Improving a nanobody against an ABM domain-containing protein, one replacement at a time

The target is an ABM domain-containing protein from Bacteroidota, and the sequence used here may be a single domain of it. ABM domains are small folds named after antibiotic biosynthesis monooxygenases. The binder is a nanobody, a single antibody domain that reaches its target mainly through three loops, CDR1, CDR2 and CDR3. All structures and all changes in binding described below were computed, not measured.

Target sequence: MVIEYIRYQVELSGREAFLAAYTQAAAQLDASPYCLTYQLSECLEEAGQFILRIEWTSAGEHLDGFRKSDLFPAFFAHVKGFFTSIQEMRHYQFIPLHGKKEPAA

Starting nanobody sequence: QVQLVESGGGLVQAGGSLRLSCAASGSIRSIYIYGWYRQAPGKQRDFLAVIIDNGIPFYADSVKGRFTISRDNAKNTAYLQMNSLKVEDTAVYYCAALVKGPAWRIYWGQGTQVTVSS

Residues are numbered sequentially along each chain as shown. The target site is mostly greasy, with a positively charged rim. Its helices supply R67, F72, P73, F76, A77, F83 and T84, its loops K80 and I86, and a strand M89, R90 and H91. In the starting pose, the binder's CDR1 placed Y32 against R67 and I33 against F76 and F83. CDR2 covered F72, P73, F76, A77, K80 and F83 with V50, I52, I56 and F58. In CDR3, L98 and I106 met F83, I106 also touched T84, and W104 lay on M89. Framework residues Y37, F47 and W108 filled in around F83, T84 and K80.

Each design below carried one replacement made on the running best, the strongest predicted binder up to that point. A replacement was carried forward only if it was predicted to improve on that binder.

1. The first design tested A96→E in the binder's CDR3, and predicted binding was weaker. The running best remained the starting nanobody. A96 had made only slight contact with the target's F83 and T84, and the model gave no reliable placement for E96. A likely reason is that a negative charge gains little beside the aromatic F83.

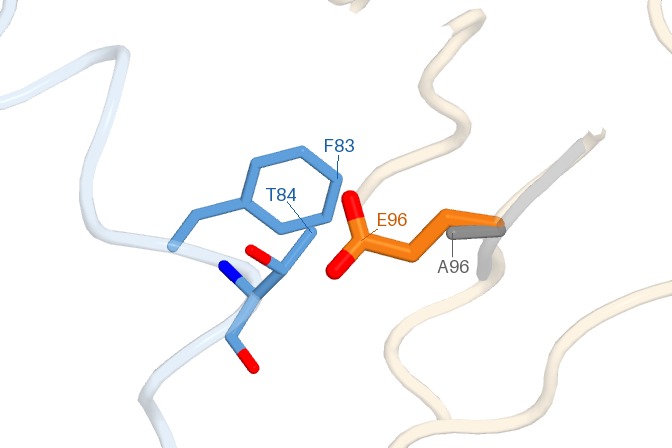
A96→E in close-up, with the old side chain gray, the new one orange and target residues F83 and T84 blue; the variant is laid onto the earlier design's pose. Dashes in these pictures mark polar contacts in a single prediction; a bond that most other predictions lack is treated as absent in the text.

2. In the next design, I33→T in CDR1 was predicted to diminish binding, so I33 stayed. That isoleucine had rested on the target's F76 and F83, while the pose with T33 could not be trusted. Threonine is smaller and more polar than isoleucine, which probably suits two phenylalanines less well.

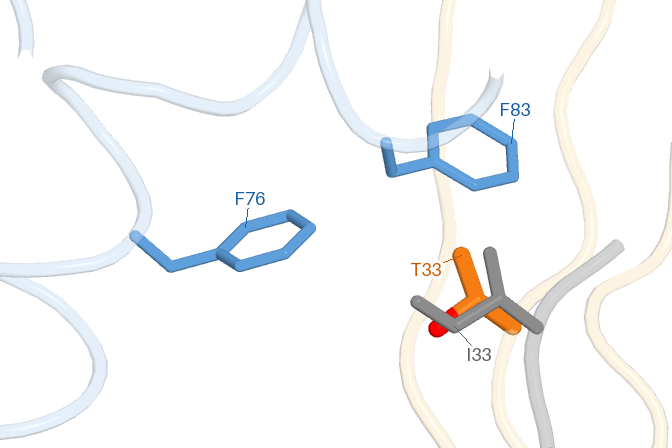
I33→T in close-up, with target residues F76 and F83.

3. W104→Y, in CDR3, is predicted to boost binding, and it became part of the running best. W104 had lain against the target's M89. Y104 kept that contact and added a hydrogen bond to R67, along with one between its own backbone and that of M89. Tyrosine is still aromatic but carries a polar hydroxyl, which may suit a spot where greasy and charged residues meet.

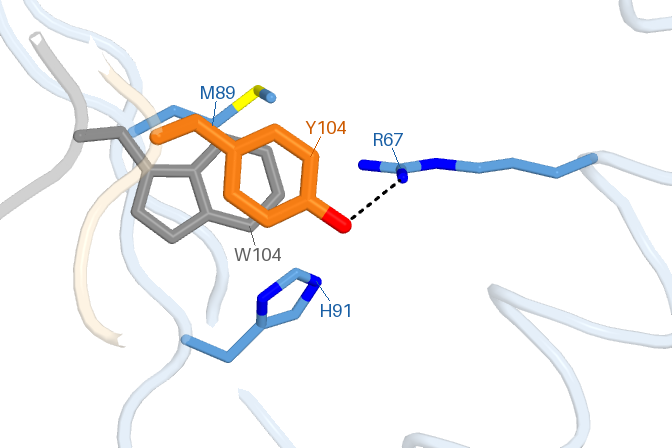
W104→Y in close-up, with target residues R67, M89 and H91.

4. With Y104 in place, I33→P returned to CDR1. Predicted binding was far stronger, and P33 was carried forward. Proline touched the same two target residues as isoleucine, F76 and F83, while elsewhere L98 lost F83 and A103 lost R90. The contacts therefore do not explain the gain. One possibility is that a compact, nonpolar side chain fits here better than a bulkier one.

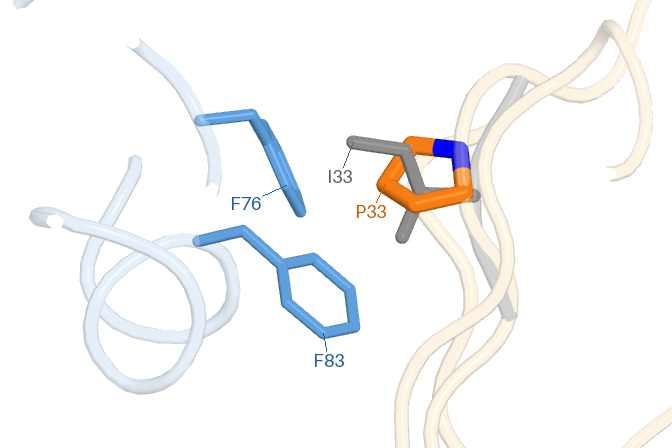
I33→P in close-up, with target residues F76 and F83.

5. I106→Y, near the end of CDR3, is predicted to diminish binding greatly, and the running best kept I106. In that binder, I106 sat against the target's F83, T84 and I86. No dependable pose emerged for Y106. The larger, partly polar tyrosine may simply be too big for the space isoleucine fills.

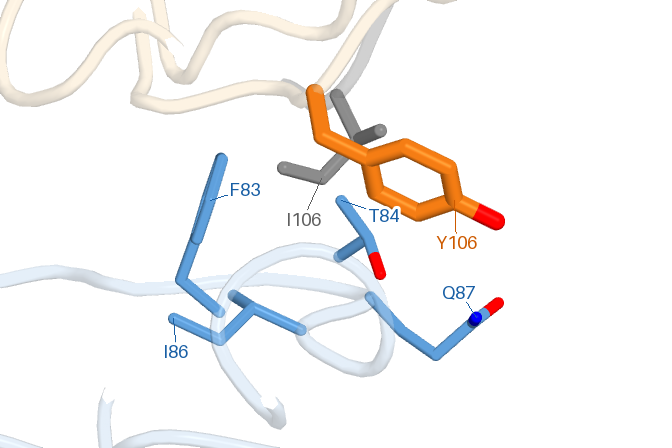
I106→Y in close-up, with target residues F83, T84, I86 and Q87.

6. The same position was then given a smaller nonpolar residue, I106→P, and predicted binding was about the same. With no improvement, I106 stayed. P106 held on to T84 and I86 but let go of F83, which the binder's A96 now touched instead. That exchange may be why little changed.

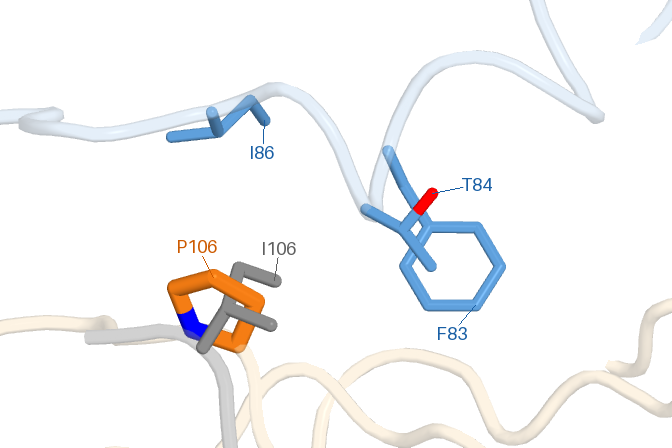
I106→P in close-up, with target residues F83, T84 and I86.

7. A103→I, also in CDR3, left predicted binding roughly unchanged, and A103 was kept. The alanine had only grazed the target's R90, whereas I103 made fuller contact with it. A greasy side chain has no charge to offer an arginine, which may be why the added contact brought no predicted benefit.

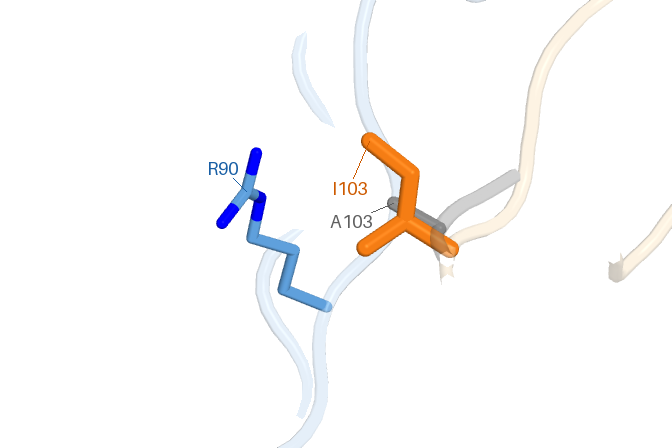
A103→I in close-up, with target residue R90.

8. For A97→Y in CDR3, predicted binding was far weaker, so the alanine remained. A97 had lightly touched the target's F83, and the model could not settle on a pose for Y97. Size is the likely problem, since tyrosine is much larger than alanine.

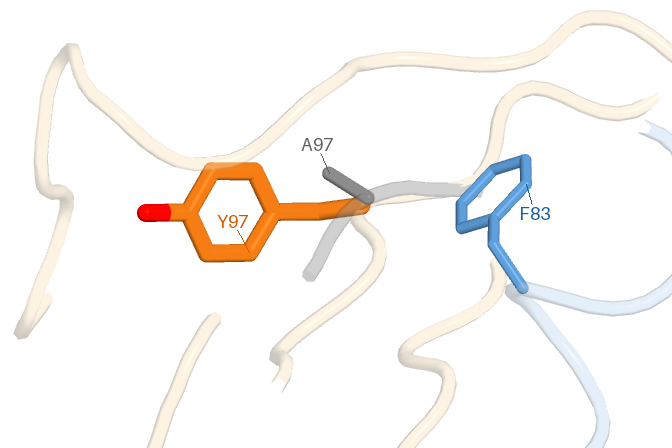
A97→Y in close-up, with target residue F83; the variant is laid onto the earlier design's pose.

9. I106→M kept the position nonpolar, yet it is predicted to diminish binding, and I106 stayed. M106 still met the target's F83 and T84 but no longer reached I86. Around it, A103 gained R90, Y104 regained a backbone-to-backbone hydrogen bond with M89, and the binder's R105 came close to R90, a pairing of like charges. The lost I86 contact and that repulsion may both have counted against it.

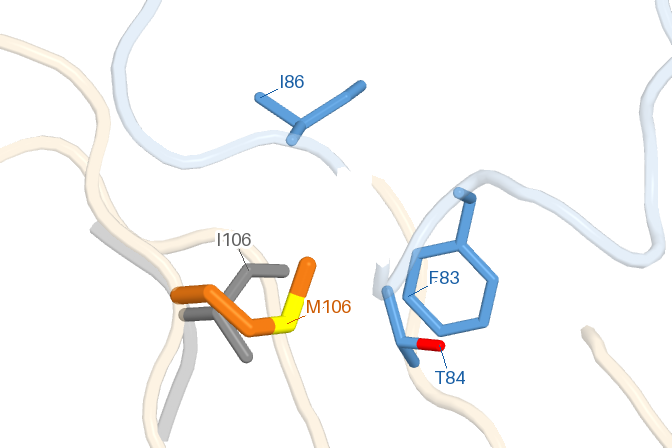
I106→M in close-up, with target residues F83, T84 and I86.

10. Predicted binding was weaker again with I106→H, and the running best did not change. The histidine side chain formed a hydrogen bond to the backbone of the target's I86 and still touched T84, but its contact with F83 was gone, although A96 picked that residue up. A polar ring probably replaces isoleucine's greasy contact poorly, even with a hydrogen bond in return.

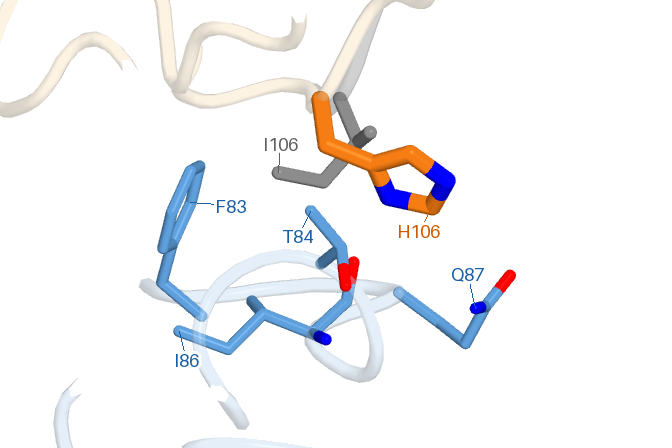
I106→H in close-up, with target residues F83, T84, I86 and Q87.

11. Back in CDR1, P33→L is predicted to diminish binding greatly, so P33 was retained. L33 kept the target's F83 but lost F76, and I106 lost its hold on I86. Leucine is as greasy as this patch could ask for, so its greater bulk is the more likely fault.

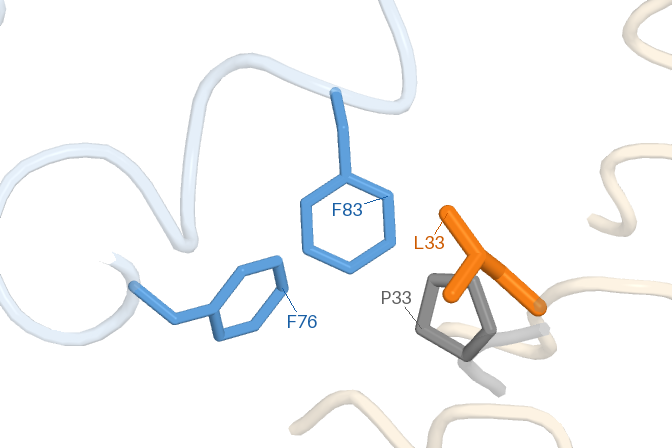
P33→L in close-up, with target residues F76 and F83.

12. Next door, Y32→L is predicted to boost binding, and L32 joined the running best. Y32 had touched the target's R67, F72 and M89, whereas L32 touched only R67. Elsewhere, I52 gained P73 and Y104 gained H91. The new side chain made fewer contacts of its own, so any benefit may have come through these neighbors.

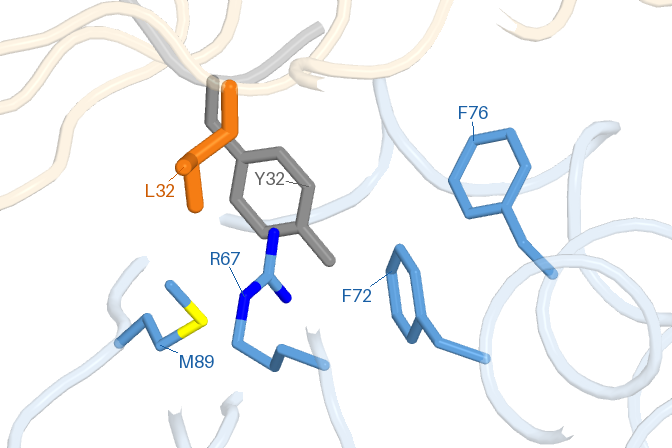
Y32→L in close-up, with target residues R67, F72, F76 and M89.

13. I106→S, tried on this newer background, gave weaker predicted binding, and isoleucine held its place. The serine side chain made hydrogen bonds to the backbone of the target's T84 and I86, but it no longer covered F83. Nearby, L32 gained F72, and Y37 and F47 both gained G81, while L98 lost M89 and Y104 lost H91. Small, polar serine probably gives up too much greasy contact.

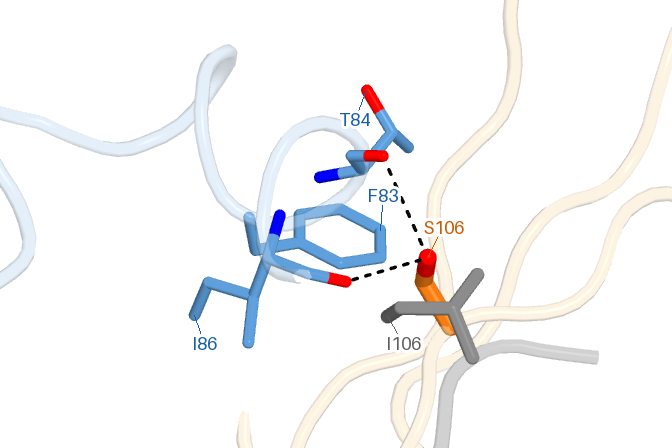
I106→S in close-up, with target residues F83, T84 and I86.

14. A97→M is predicted to diminish binding, leaving A97 in the running best. Despite its length, M97 touched the target's F83 no more than alanine had. F47 gained G81, but V50 lost K80. The longer side chain thus added bulk without adding contact, which may be the reason.

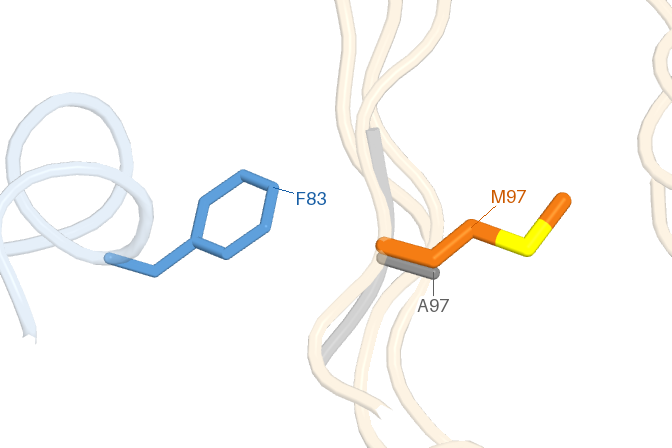
A97→M in close-up, with target residue F83.

15. Y104→L made predicted binding far weaker, and Y104 was kept. L104 still rested on the target's M89 but lost H91. Y37 and F47 both gained G81, while L32 lost R67, I52 lost P73 and L98 lost I86. Leucine has neither an aromatic ring nor a hydroxyl, and this spot seems to need at least one of them.

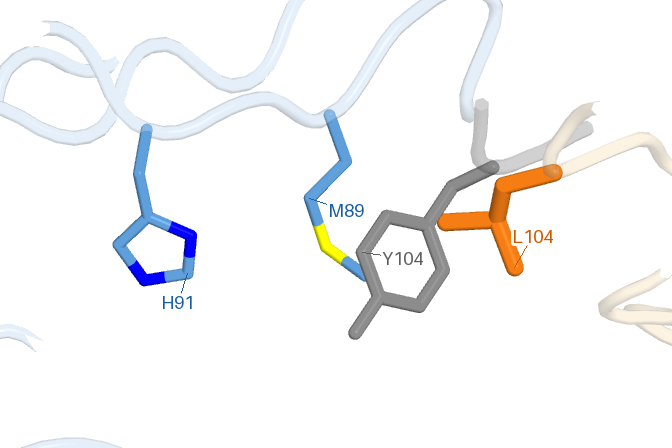
Y104→L in close-up, with target residues M89 and H91.

16. With A96→L, predicted binding was far weaker, and the alanine stayed. L96 actually made firmer contact with the target's F83 and T84. In the same model, however, V50 lost K80, L98 lost M89 and I106 lost T84. The extra bulk may have displaced neighbors that mattered more.

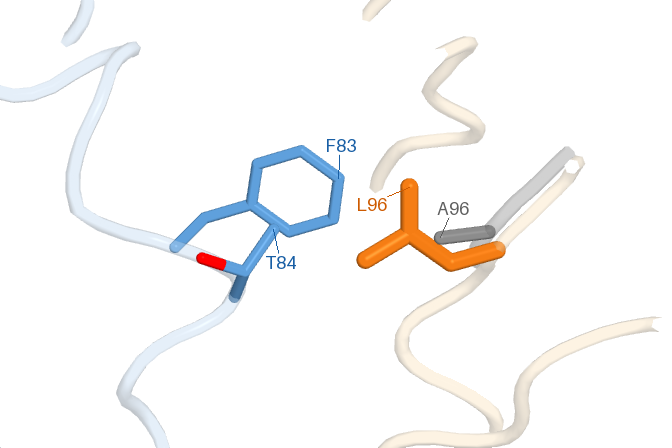
A96→L in close-up, with target residues F83 and T84.

17. P33→I put the original isoleucine back beside the newer residues, and predicted binding was weaker. P33 was retained. Both side chains touched the target's F76 and F83, and L98 even gained F83, so the contacts again do not account for the difference. Isoleucine's greater bulk remains a possible cause.

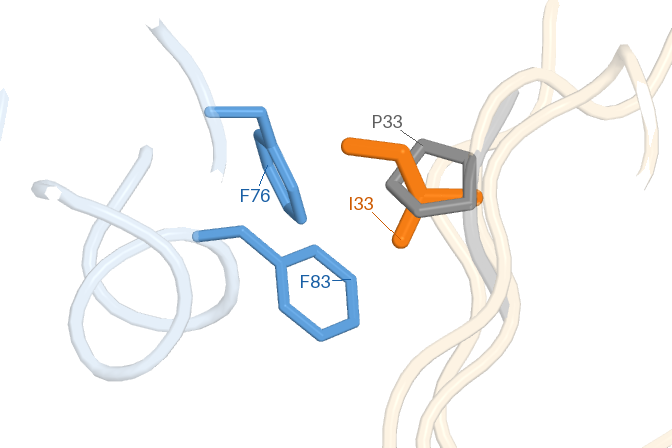
P33→I in close-up, with target residues F76 and F83.

18. P33→S is predicted to diminish binding, so proline kept its place. S33 held the target's F83 but lost F76. Y37 and F47 gained G81 and L98 gained F83, while I52 lost P73 and L98 lost both I86 and M89. Serine is small enough, but its polarity probably suits this greasy patch poorly.

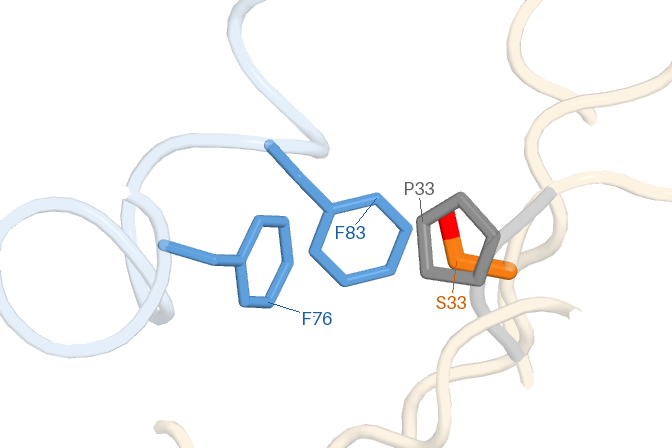
P33→S in close-up, with target residues F76 and F83.

The overall best was therefore the design carrying Y32→L, I33→P and W104→Y, with predicted binding far stronger than that of the starting nanobody.

Final nanobody sequence: QVQLVESGGGLVQAGGSLRLSCAASGSIRSILPYGWYRQAPGKQRDFLAVIIDNGIPFYADSVKGRFTISRDNAKNTAYLQMNSLKVEDTAVYYCAALVKGPAYRIYWGQGTQVTVSS

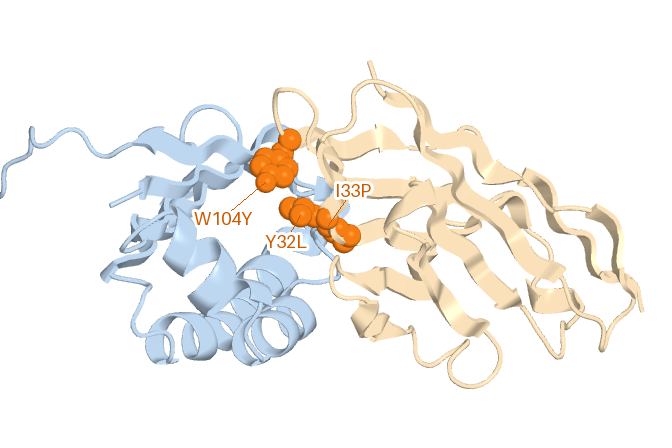
The whole final complex, with the target pale blue, the binder pale orange and the side chains that differ from the start shown as orange spheres.

What this target wants from a binder is, above all, a greasy surface. In the final model, V50, I52, I56 and F58 of CDR2 cover the target's F72, P73, F76, A77, K80 and F83, and D53 adds a salt bridge to R67. None of these CDR2 residues was varied, so their importance is inferred from contacts alone.

At position 33, against F76 and F83, the predictions favor proline. Polar threonine and serine fared worse, and so did the bulkier isoleucine and leucine. At 32, leucine was preferred to tyrosine, for reasons the contacts leave open. At 104, beside M89 and H91, tyrosine did better than tryptophan and much better than leucine, which favors an aromatic side chain with a polar group.

At 106, isoleucine and proline were predicted to be about equal. Both kept nonpolar contact with I86, which methionine, histidine and serine all lost, and tyrosine gave no reliable pose. Hydrogen bonds to the target's backbone did not make up for that loss.

Positions 96 and 97 are best left as alanine. Every larger residue tried there was predicted to weaken binding, even the leucine at 96 that gained contact of its own. Filling out position 103 toward R90 made little difference. The predictions therefore favor compact, greasy side chains at the center and an aromatic one with a hydroxyl at the M89 edge. They advise against added bulk at 96 and 97, and against judging a replacement only by the contacts it makes itself.